Fitting a nanobody to an acidic site on an ASCH domain

How can a binder cover a hydrophobic patch while satisfying the charged groups around it? This site on an ASCH domain-containing protein from Lactobacillaceae has nonpolar strand residues bordered by glutamates and aspartates, which are costly to remove from water without new partners. All structures and binding effects described here are computed predictions, not experimental measurements.

Target sequence: MAEDKLAQLVVTGKKTATSSSLISYTYEEERMPVVNQYDVVLDGFDQPVAIIQYTKIEIMPIKEVSNLFASLEGEGDLSLSYWWYNVHKKIFTAELEAWGKQFSDELLIVCQTFKVVG

Starting nanobody: QVQLQESGGGLVQAGGSLRLSCTASGRTDSDDDMGWFRQAPGKDREFVAAINSNGETMDNAGSVKGRFTISRDNAKNTVYLQMNSLKPEDTAVYYCAALEYGRSTLIIRPLYWGQGTQVTVSS

This is the structural model for those sequences.
Amino acid sequence: MAEDKLAQLVVTGKKTATSSSLISYTYEEERMPVVNQYDVVLDGFDQPVAIIQYTKIEIMPIKEVSNLFASLEGEGDLSLSYWWYNVHKKIFTAELEAWGKQFSDELLIVCQTFKVVG
Amino acid sequence: QVQLQESGGGLVQAGGSLRLSCTASGRTDSDDDMGWFRQAPGKDREFVAAINSNGETMDNAGSVKGRFTISRDNAKNTVYLQMNSLKPEDTAVYYCAALEYGRSTLIIRPLYWGQGTQVTVSS
């Protein structure tokens, strides 16, 4: 499952960053994480597999996401192009369309860096 | 502000039992998901167990499975952790937390923490 693969990337240390659109916190009524906050990571069977602690939270337009950040997401070939085309643009476009919004390269992204702590 | 207060910690012999309680006050209601974490000396915080508003539970690590049971009494706004067959390795500060599940099914997010209660298991 995709959830199992992402969880395993976190557990193995290949994935130390994640991203979300800023607007999603409004539509999903969820609080944005802050530095030093803990999250429990679940696998695709809803089993806890890791605890992470956020080390850096940055908000920027998606067009400004660095190659370094994209590589920390741990997916595919770790390039900015792969991060854009195969994972994040598709995800954000689908989310925005569900909320009646259009994708734009000015979309504000919450870039979240973390470490595994337990 | 939501305030969480743990109680029930203390010194216990290996093989013994303790029940921890966490009472929530302030803006908390019975719909909050709740959980227990622990932090042993010199180590990072560890997830122990969680319970949602419907009473469904999960726990962490095989080492605590079958020995620890989370439960709740919504009328008292209280969550419990029943700890049986305690081992010296269970020695830690135990923290209660109010939880939020993330936008996906991939995370459980502690929003508010209690101050912790010490559990010490002697051999």
């Amino acid at each position: 499952m995709a959830e199992d693969k992402l969880a395993q990337l976190v557990v193995t240390g290949k994935k130390t960053a994640t991203s979300s659109s800023l607007i999603s916190y409004t539509y999903e009524e969820e609080r944005m994480p802050v530095v030093n906050q803990y999250d429990v990571v679940l696998d695709g069977f809803d089993q806890p597999v890791a605890i992470i602690q956020y080390t850096k939270i940055e908000i920027m337009p998606i067009k400004e996401v660095s190659n370094l950040f994209a590589s920390l997401e741990g997916e595919g070939d770790l390039s900015l192009s792969y991060w854009w085309y195969n994972v994040h643009k598709k995800i954000f476009t689908a989310e925005l369309e569900a909320w009646g919004k259009q994708f734009s390269d000015e979309l504000l992204i919450v870039c979240q860096t973390f470490k595994v702590v337990g | 502000q939501v305030q969480l207060q743990e109680s029930g910690g203390g010194l216990v012999q290996a093989g013994g039992s303790l029940r921890l309680s966490c009472t929530a006050s302030g803006r908390t209601d019975s719909d909050d998901d709740m959980g227990w974490f622990r932090q042993a000396p010199g180590k990072d915080r560890e997830f122990v167990a969680a319970i949602n508003s419907n009473g469904e539970t999960m726990d962490n690590a095989g080492s605590v499975k079958g020995r620890f049971t989370i439960s709740r009494d919504n009328a008292k706004n209280t969550v419990y952790l029943q700890m049986n067959s305690l081992k010296p390795e269970d020695t830690a500060v135990y923290y209660c937390a109010a939880l939020e599940y993330g936008r996906s099914t991939l995370i459980i997010r502690p929003l508010y923490w209690g101050q912790g209660t010490q559990v010490t298991v002697s051999s």

The nanobody's CDR3 loop pairs with a target strand, its Leu106 and Ile108 forming backbone hydrogen bonds with target Leu42 and Val40. Nanobody framework residues cover target Tyr38, Val40 and their neighbours. Each round modifies the reference, the best design so far, which is initially this nanobody.

Round 1. What does the CDR3 substitution Glu100Arg do?

Result: It is predicted to diminish binding. The binder's glutamate only grazes target Glu29, Glu30 and Arg31, and the variant cannot be placed reliably. Despite the nearby acids, arginine may be too long here or be repelled by target Arg31.

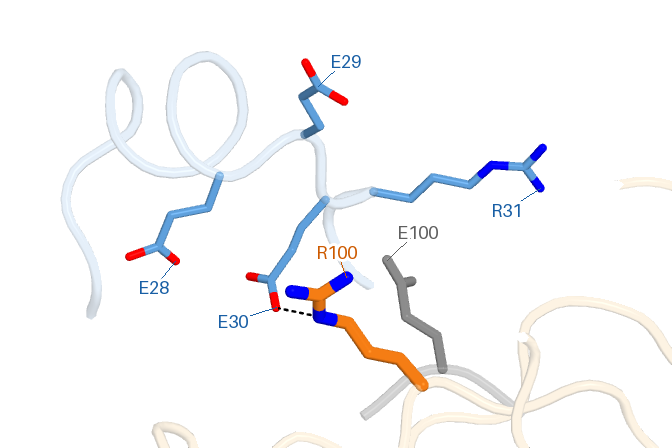
Glu100Arg, with the old side chain gray, the new one orange and target Glu28 to Arg31 blue. Only one of the repeated predictions is pictured each time, with dashes for its possible hydrogen bonds; a bond that most other predictions lack is treated as absent in the text.

Round 2. How does Leu106Ser/Pro110Leu, also in CDR3, fare?

Result: Predicted binding is weaker. In the reference, Leu106 rests against target Glu3 and Leu42, and Pro110 against target Tyr38. The variant's pose is uncertain, and lost nonpolar surface, a looser backbone or both could be responsible.

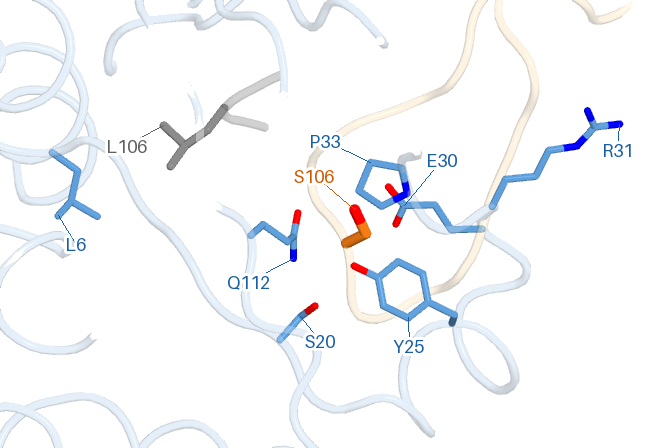
Leu106Ser overlaid on the reference pose, with target Tyr25, Glu30 and Arg31.

Round 3. What follows from Leu106Thr/Arg109Leu/Tyr112Asp in CDR3?

Result: The trio is predicted to diminish binding. Binder Arg109 forms salt bridges with target Glu30 and Asp39, and binder Tyr112 hydrogen-bonds to target Arg31. No dependable pose emerges. Removing a cation and adding an anion plausibly suits this acidic surface poorly, though shortening Leu106 may also contribute.

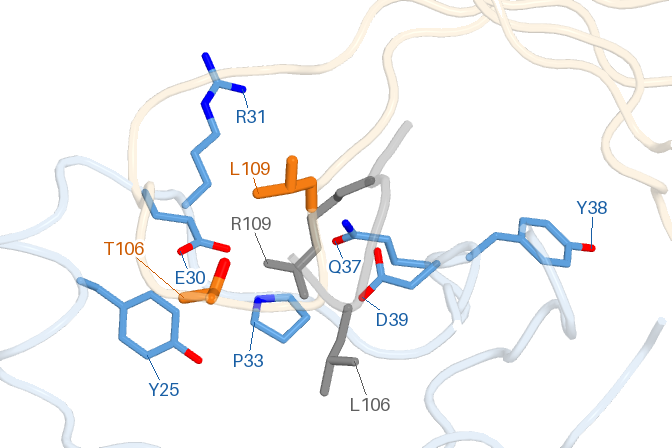
Arg109Leu and Leu106Thr overlaid on the reference pose, with target Glu30, Arg31 and Asp39.

Round 4. What about Pro110Leu alone?

Result: Predicted binding is weaker, so the starting design remains the reference. The proline lies against target Tyr38, while the leucine's contacts are uncertain. Both are nonpolar, which suggests that proline's shape or backbone restraint matters.

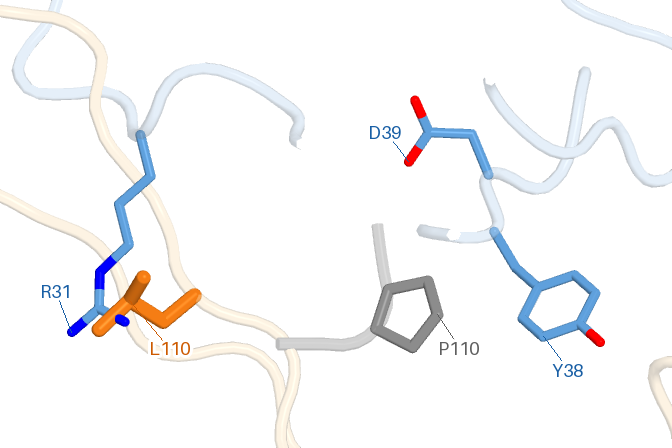
Pro110Leu overlaid on the reference pose, with target Arg31, Tyr38 and Asp39.

Round 5. How does Thr105Gln, a longer polar side chain in CDR3, compare?

Result: It is predicted to boost binding and enters the reference. Neither residue holds a lasting contact with the target, although Met58 in the binder's CDR2 now meets target Pro48. Contacts at position 105 do not explain the gain.

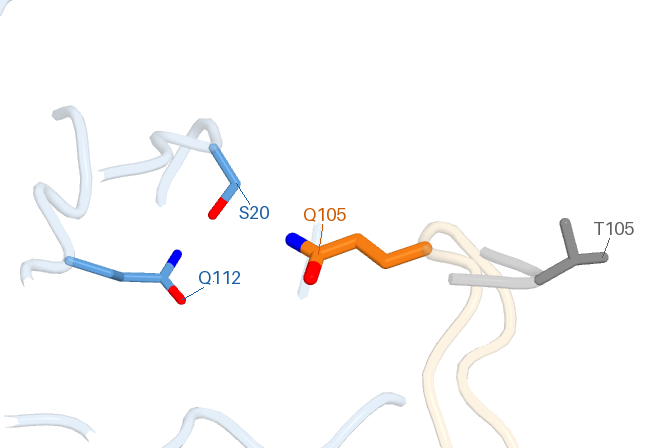
Thr105Gln, with the earlier binder overlaid on the new pose and target Ser20 and Gln112 drawn.

Round 6. What happens with Ile108Gly in the strand-pairing stretch of CDR3?

Result: Predicted binding is much weaker. The isoleucine covers target Val40 and Leu42 and bonds to the Val40 backbone, whereas the variant has no trustworthy placement. Glycine could still offer that bond, so missing bulk and added flexibility are the likely causes.

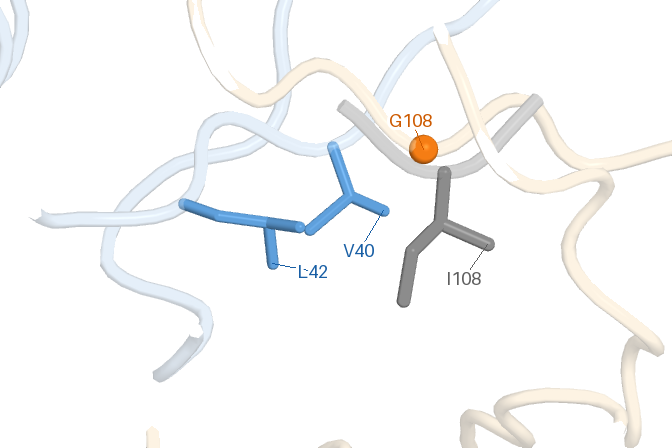
Ile108Gly beside target Val40 and Leu42.

Round 7. Where does Tyr101His/Ile107Asn/Arg109His in CDR3 lead?

Result: This set is predicted to diminish binding sharply. In the reference, Tyr101 skims target Leu42, Ile107 lies against target Asp39, and Arg109 forms a salt bridge with that same acid. The new arrangement is unresolved. Histidine, shorter and mostly neutral, probably replaces arginine poorly, but no substitution is isolated.

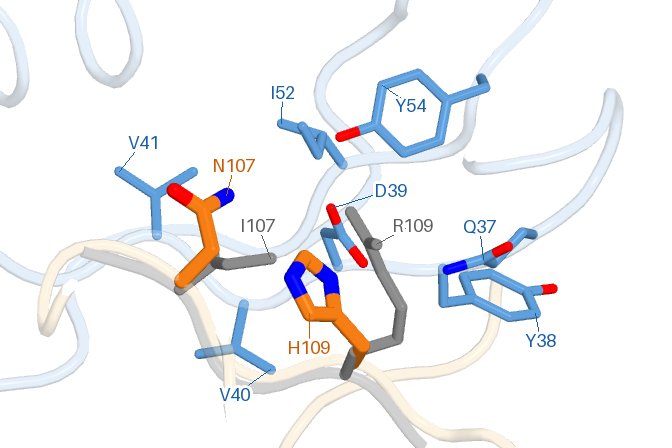
Arg109His and Ile107Asn with target Gln37 to Val41 and Tyr54.

Round 8. What is the effect of the CDR3 pair Glu100Gln/Ile108Leu?

Result: Predicted binding is stronger, and both are carried forward. Where the glutamate only brushes target Arg31, binder Gln100 hydrogen-bonds to the backbone of target Glu29 and Arg31 and rests on Glu30. Binder Leu108 keeps the isoleucine's contacts, and binder Tyr101 gains a hydrogen bond to target Asp46. A neutral hydrogen-bond donor should suit these acidic surroundings, although its share of the gain cannot be separated.

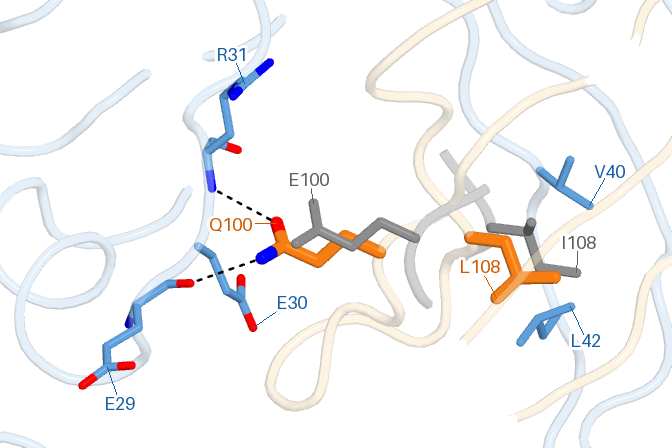
Glu100Gln and Ile108Leu with target Glu29 to Arg31, Val40 and Leu42.

Round 9. How does the site respond to an aromatic ring, Leu108Phe?

Result: The ring is predicted to diminish binding. It retains the backbone bond to target Val40 and the contact with target Leu42 but no longer packs against Val40. Taken with the glycine variant, this suggests a preference for a medium, branched aliphatic side chain.

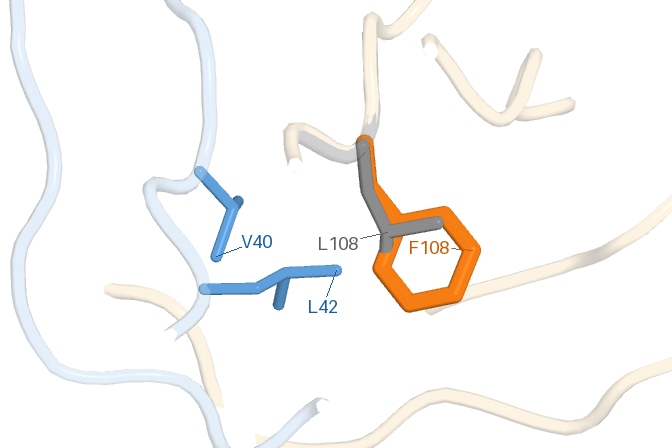
Leu108Phe beside target Val40 and Leu42.

Round 10. What comes of Met58Pro/Ser104Trp/Leu106Ala, spanning CDR2 and CDR3?

Result: Predicted binding is far weaker. In the reference, Met58 covers target Leu42 and Pro48, Ser104 hardly reaches target Glu28 and Glu95, and Leu106 meets target Glu3 and Leu42. Without a reliable pose for the variant, a distorted CDR2, crowding by tryptophan and lost packing all remain possible.

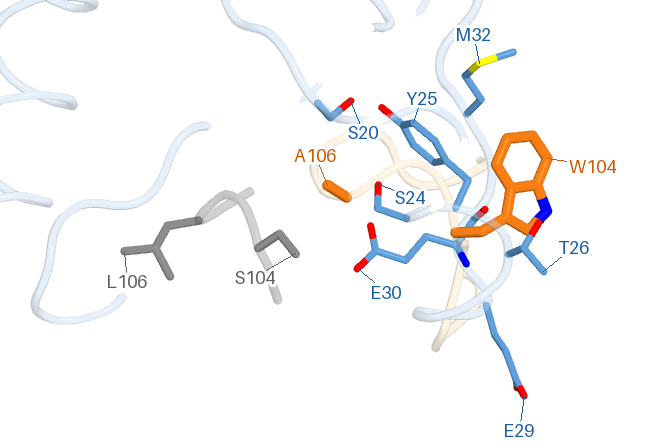
Leu106Ala and Ser104Trp overlaid on the reference pose, with target Ser24, Tyr25 and Glu30.

Round 11. How does Asp59Ser/Leu106Ile, in the same two loops, turn out?

Result: Together they are predicted to diminish binding. Binder Ser59 adds a hydrogen bond to the target Asp46 backbone and firmer contact with target Pro48, while binder Ile106 keeps the leucine's partners. However, binder Leu108 loses its packing against target Val40, which may outweigh the additions.

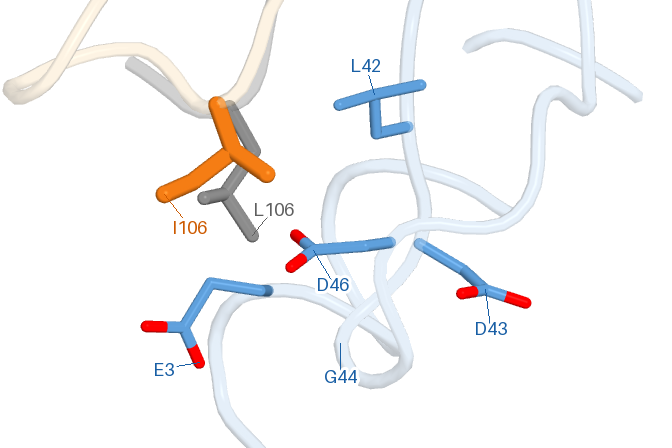
Leu106Ile with target Glu3, Leu42 and Asp46.

Round 12. What does Gly102Ser do in CDR3?

Result: Predicted binding is stronger, and the serine joins the reference. It turns a marginal contact with target Glu30 into a hydrogen bond, plausibly because a small hydroxyl can reach the carboxylate without crowding. Elsewhere in the binder, Tyr101 settles against target Asp46 and Gln105 bonds to target Tyr25, while Arg103 loses a backbone hydrogen bond to target Glu30.

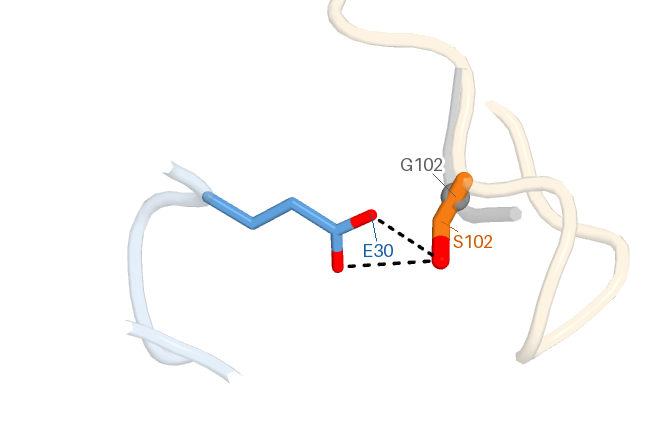
Gly102Ser beside target Glu30.

Round 13. What about the adjacent CDR3 substitutions Gln105Arg/Leu106Lys/Ile107Val?

Result: They are predicted to boost binding, and all are kept. Whereas the glutamine bonds only to target Tyr25, binder Arg105 lies against that ring, hydrogen-bonds to target Ser20, Ser24 and Tyr25, and forms salt bridges with target Glu28 and Glu30. Binder Lys106 preserves the contacts with target Glu3 and the Leu42 backbone, adding a bond to the target Asp43 backbone and a salt bridge with target Asp46. Binder Val107 still touches target Asp39 but gives up Val40 and Val41. Charge complementarity probably accounts for the joint gain.

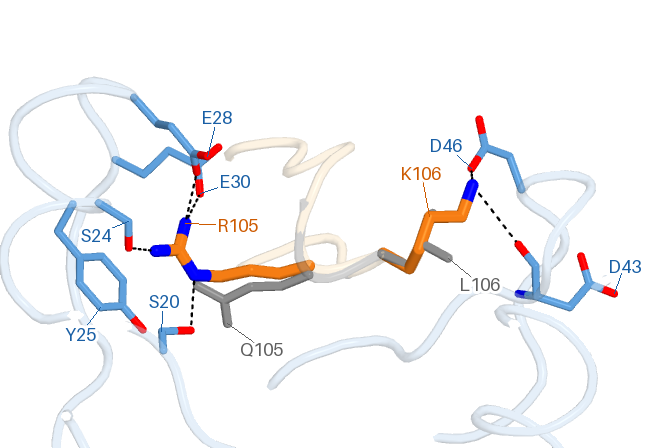
Gln105Arg and Leu106Lys with target Tyr25, Glu28, Glu30, Asp43 and Asp46.

Round 14. How does Arg105Val compare?

Result: Valine is predicted to diminish binding greatly. It makes no persistent target contact, so the arginine's whole network disappears. Hydrogen bonds from binder Ser104 to target Glu28 and from binder Lys106 to target Asp43 also vanish, although binder Val107 gains contact with target Val40. This single substitution suggests that arginine both engages the acids and steadies its neighbours.

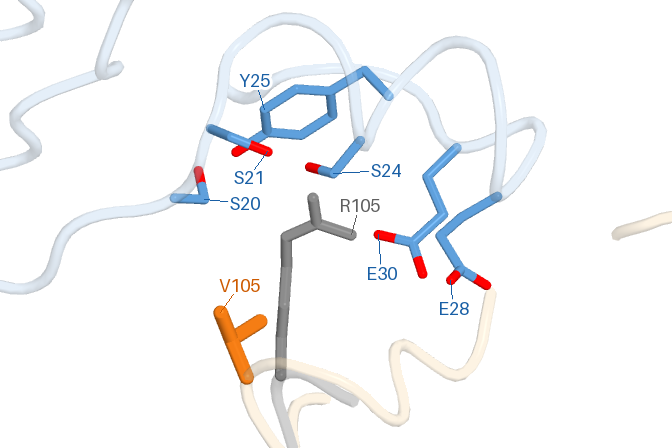
Arg105Val with target Ser20, Ser24, Tyr25, Glu28 and Glu30.

Round 15. What happens with Gln100Leu/Lys106Asn in CDR3?

Result: Predicted binding is weaker, and the reference stands. Binder Leu100 still touches target Glu30 but loses the glutamine's hydrogen bonds. Binder Asn106 bonds to the backbone of target Leu42 and Asp43 but lacks the salt bridge to Asp46. Binder Phe47, Met58 and Tyr101 also lose some packing. Either substitution could be responsible.

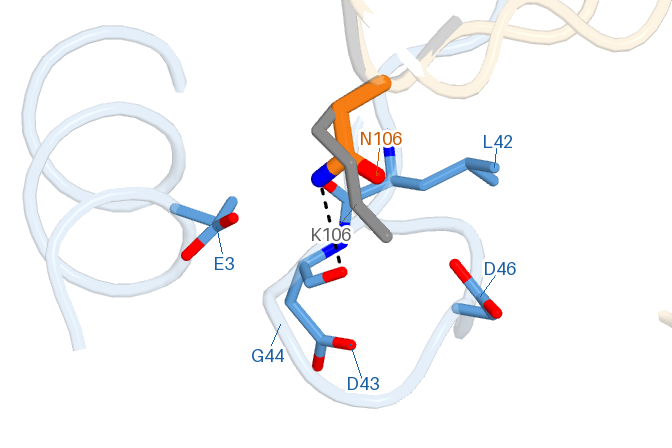
Lys106Asn with target Glu3, Leu42, Asp43 and Asp46.

The best design is that of round 13, carrying Glu100Gln/Gly102Ser/Thr105Arg/Leu106Lys/Ile107Val/Ile108Leu. Its interface is modelled with confidence, and its predicted binding is much stronger than the starting nanobody's.

Final sequence: QVQLQESGGGLVQAGGSLRLSCTASGRTDSDDDMGWFRQAPGKDREFVAAINSNGETMDNAGSVKGRFTISRDNAKNTVYLQMNSLKPEDTAVYYCAALQYSRSRKVLRPLYWGQGTQVTVSS

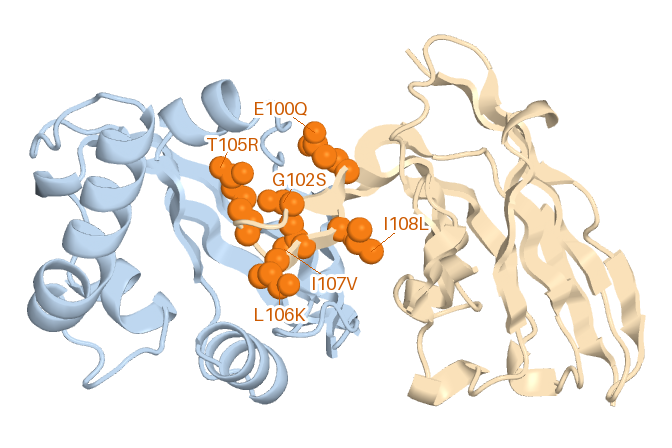
The final complex, with the target pale blue, the binder pale orange and side chains that differ from the start as orange spheres.

For this target, the predictions favor a fitted hydrophobic centre surrounded by cations and hydrogen-bond donors. At the centre, binder positions 106 and 108 pair with the target backbone, and 108 is best filled by a branched aliphatic residue such as leucine, spanning target Val40 and Leu42. Binder Pro110 covers target Tyr38. Framework Phe37 and Phe47 add packing, though neither is varied here.

Around that centre, the clearest preferences are arginine at binder position 105, facing target Glu28 and Glu30, and serine at 102. Binder Gln100, Lys106 and Arg109 also appear favorable, on evidence from combined substitutions. The predictions argue against glycine or phenylalanine at 108, leucine at 110 and valine at 105, and against combinations that strip the loop of its salt bridges. Positive charge seems to help only where it fits, since arginine at binder position 100 weakens predicted binding even with acids close by.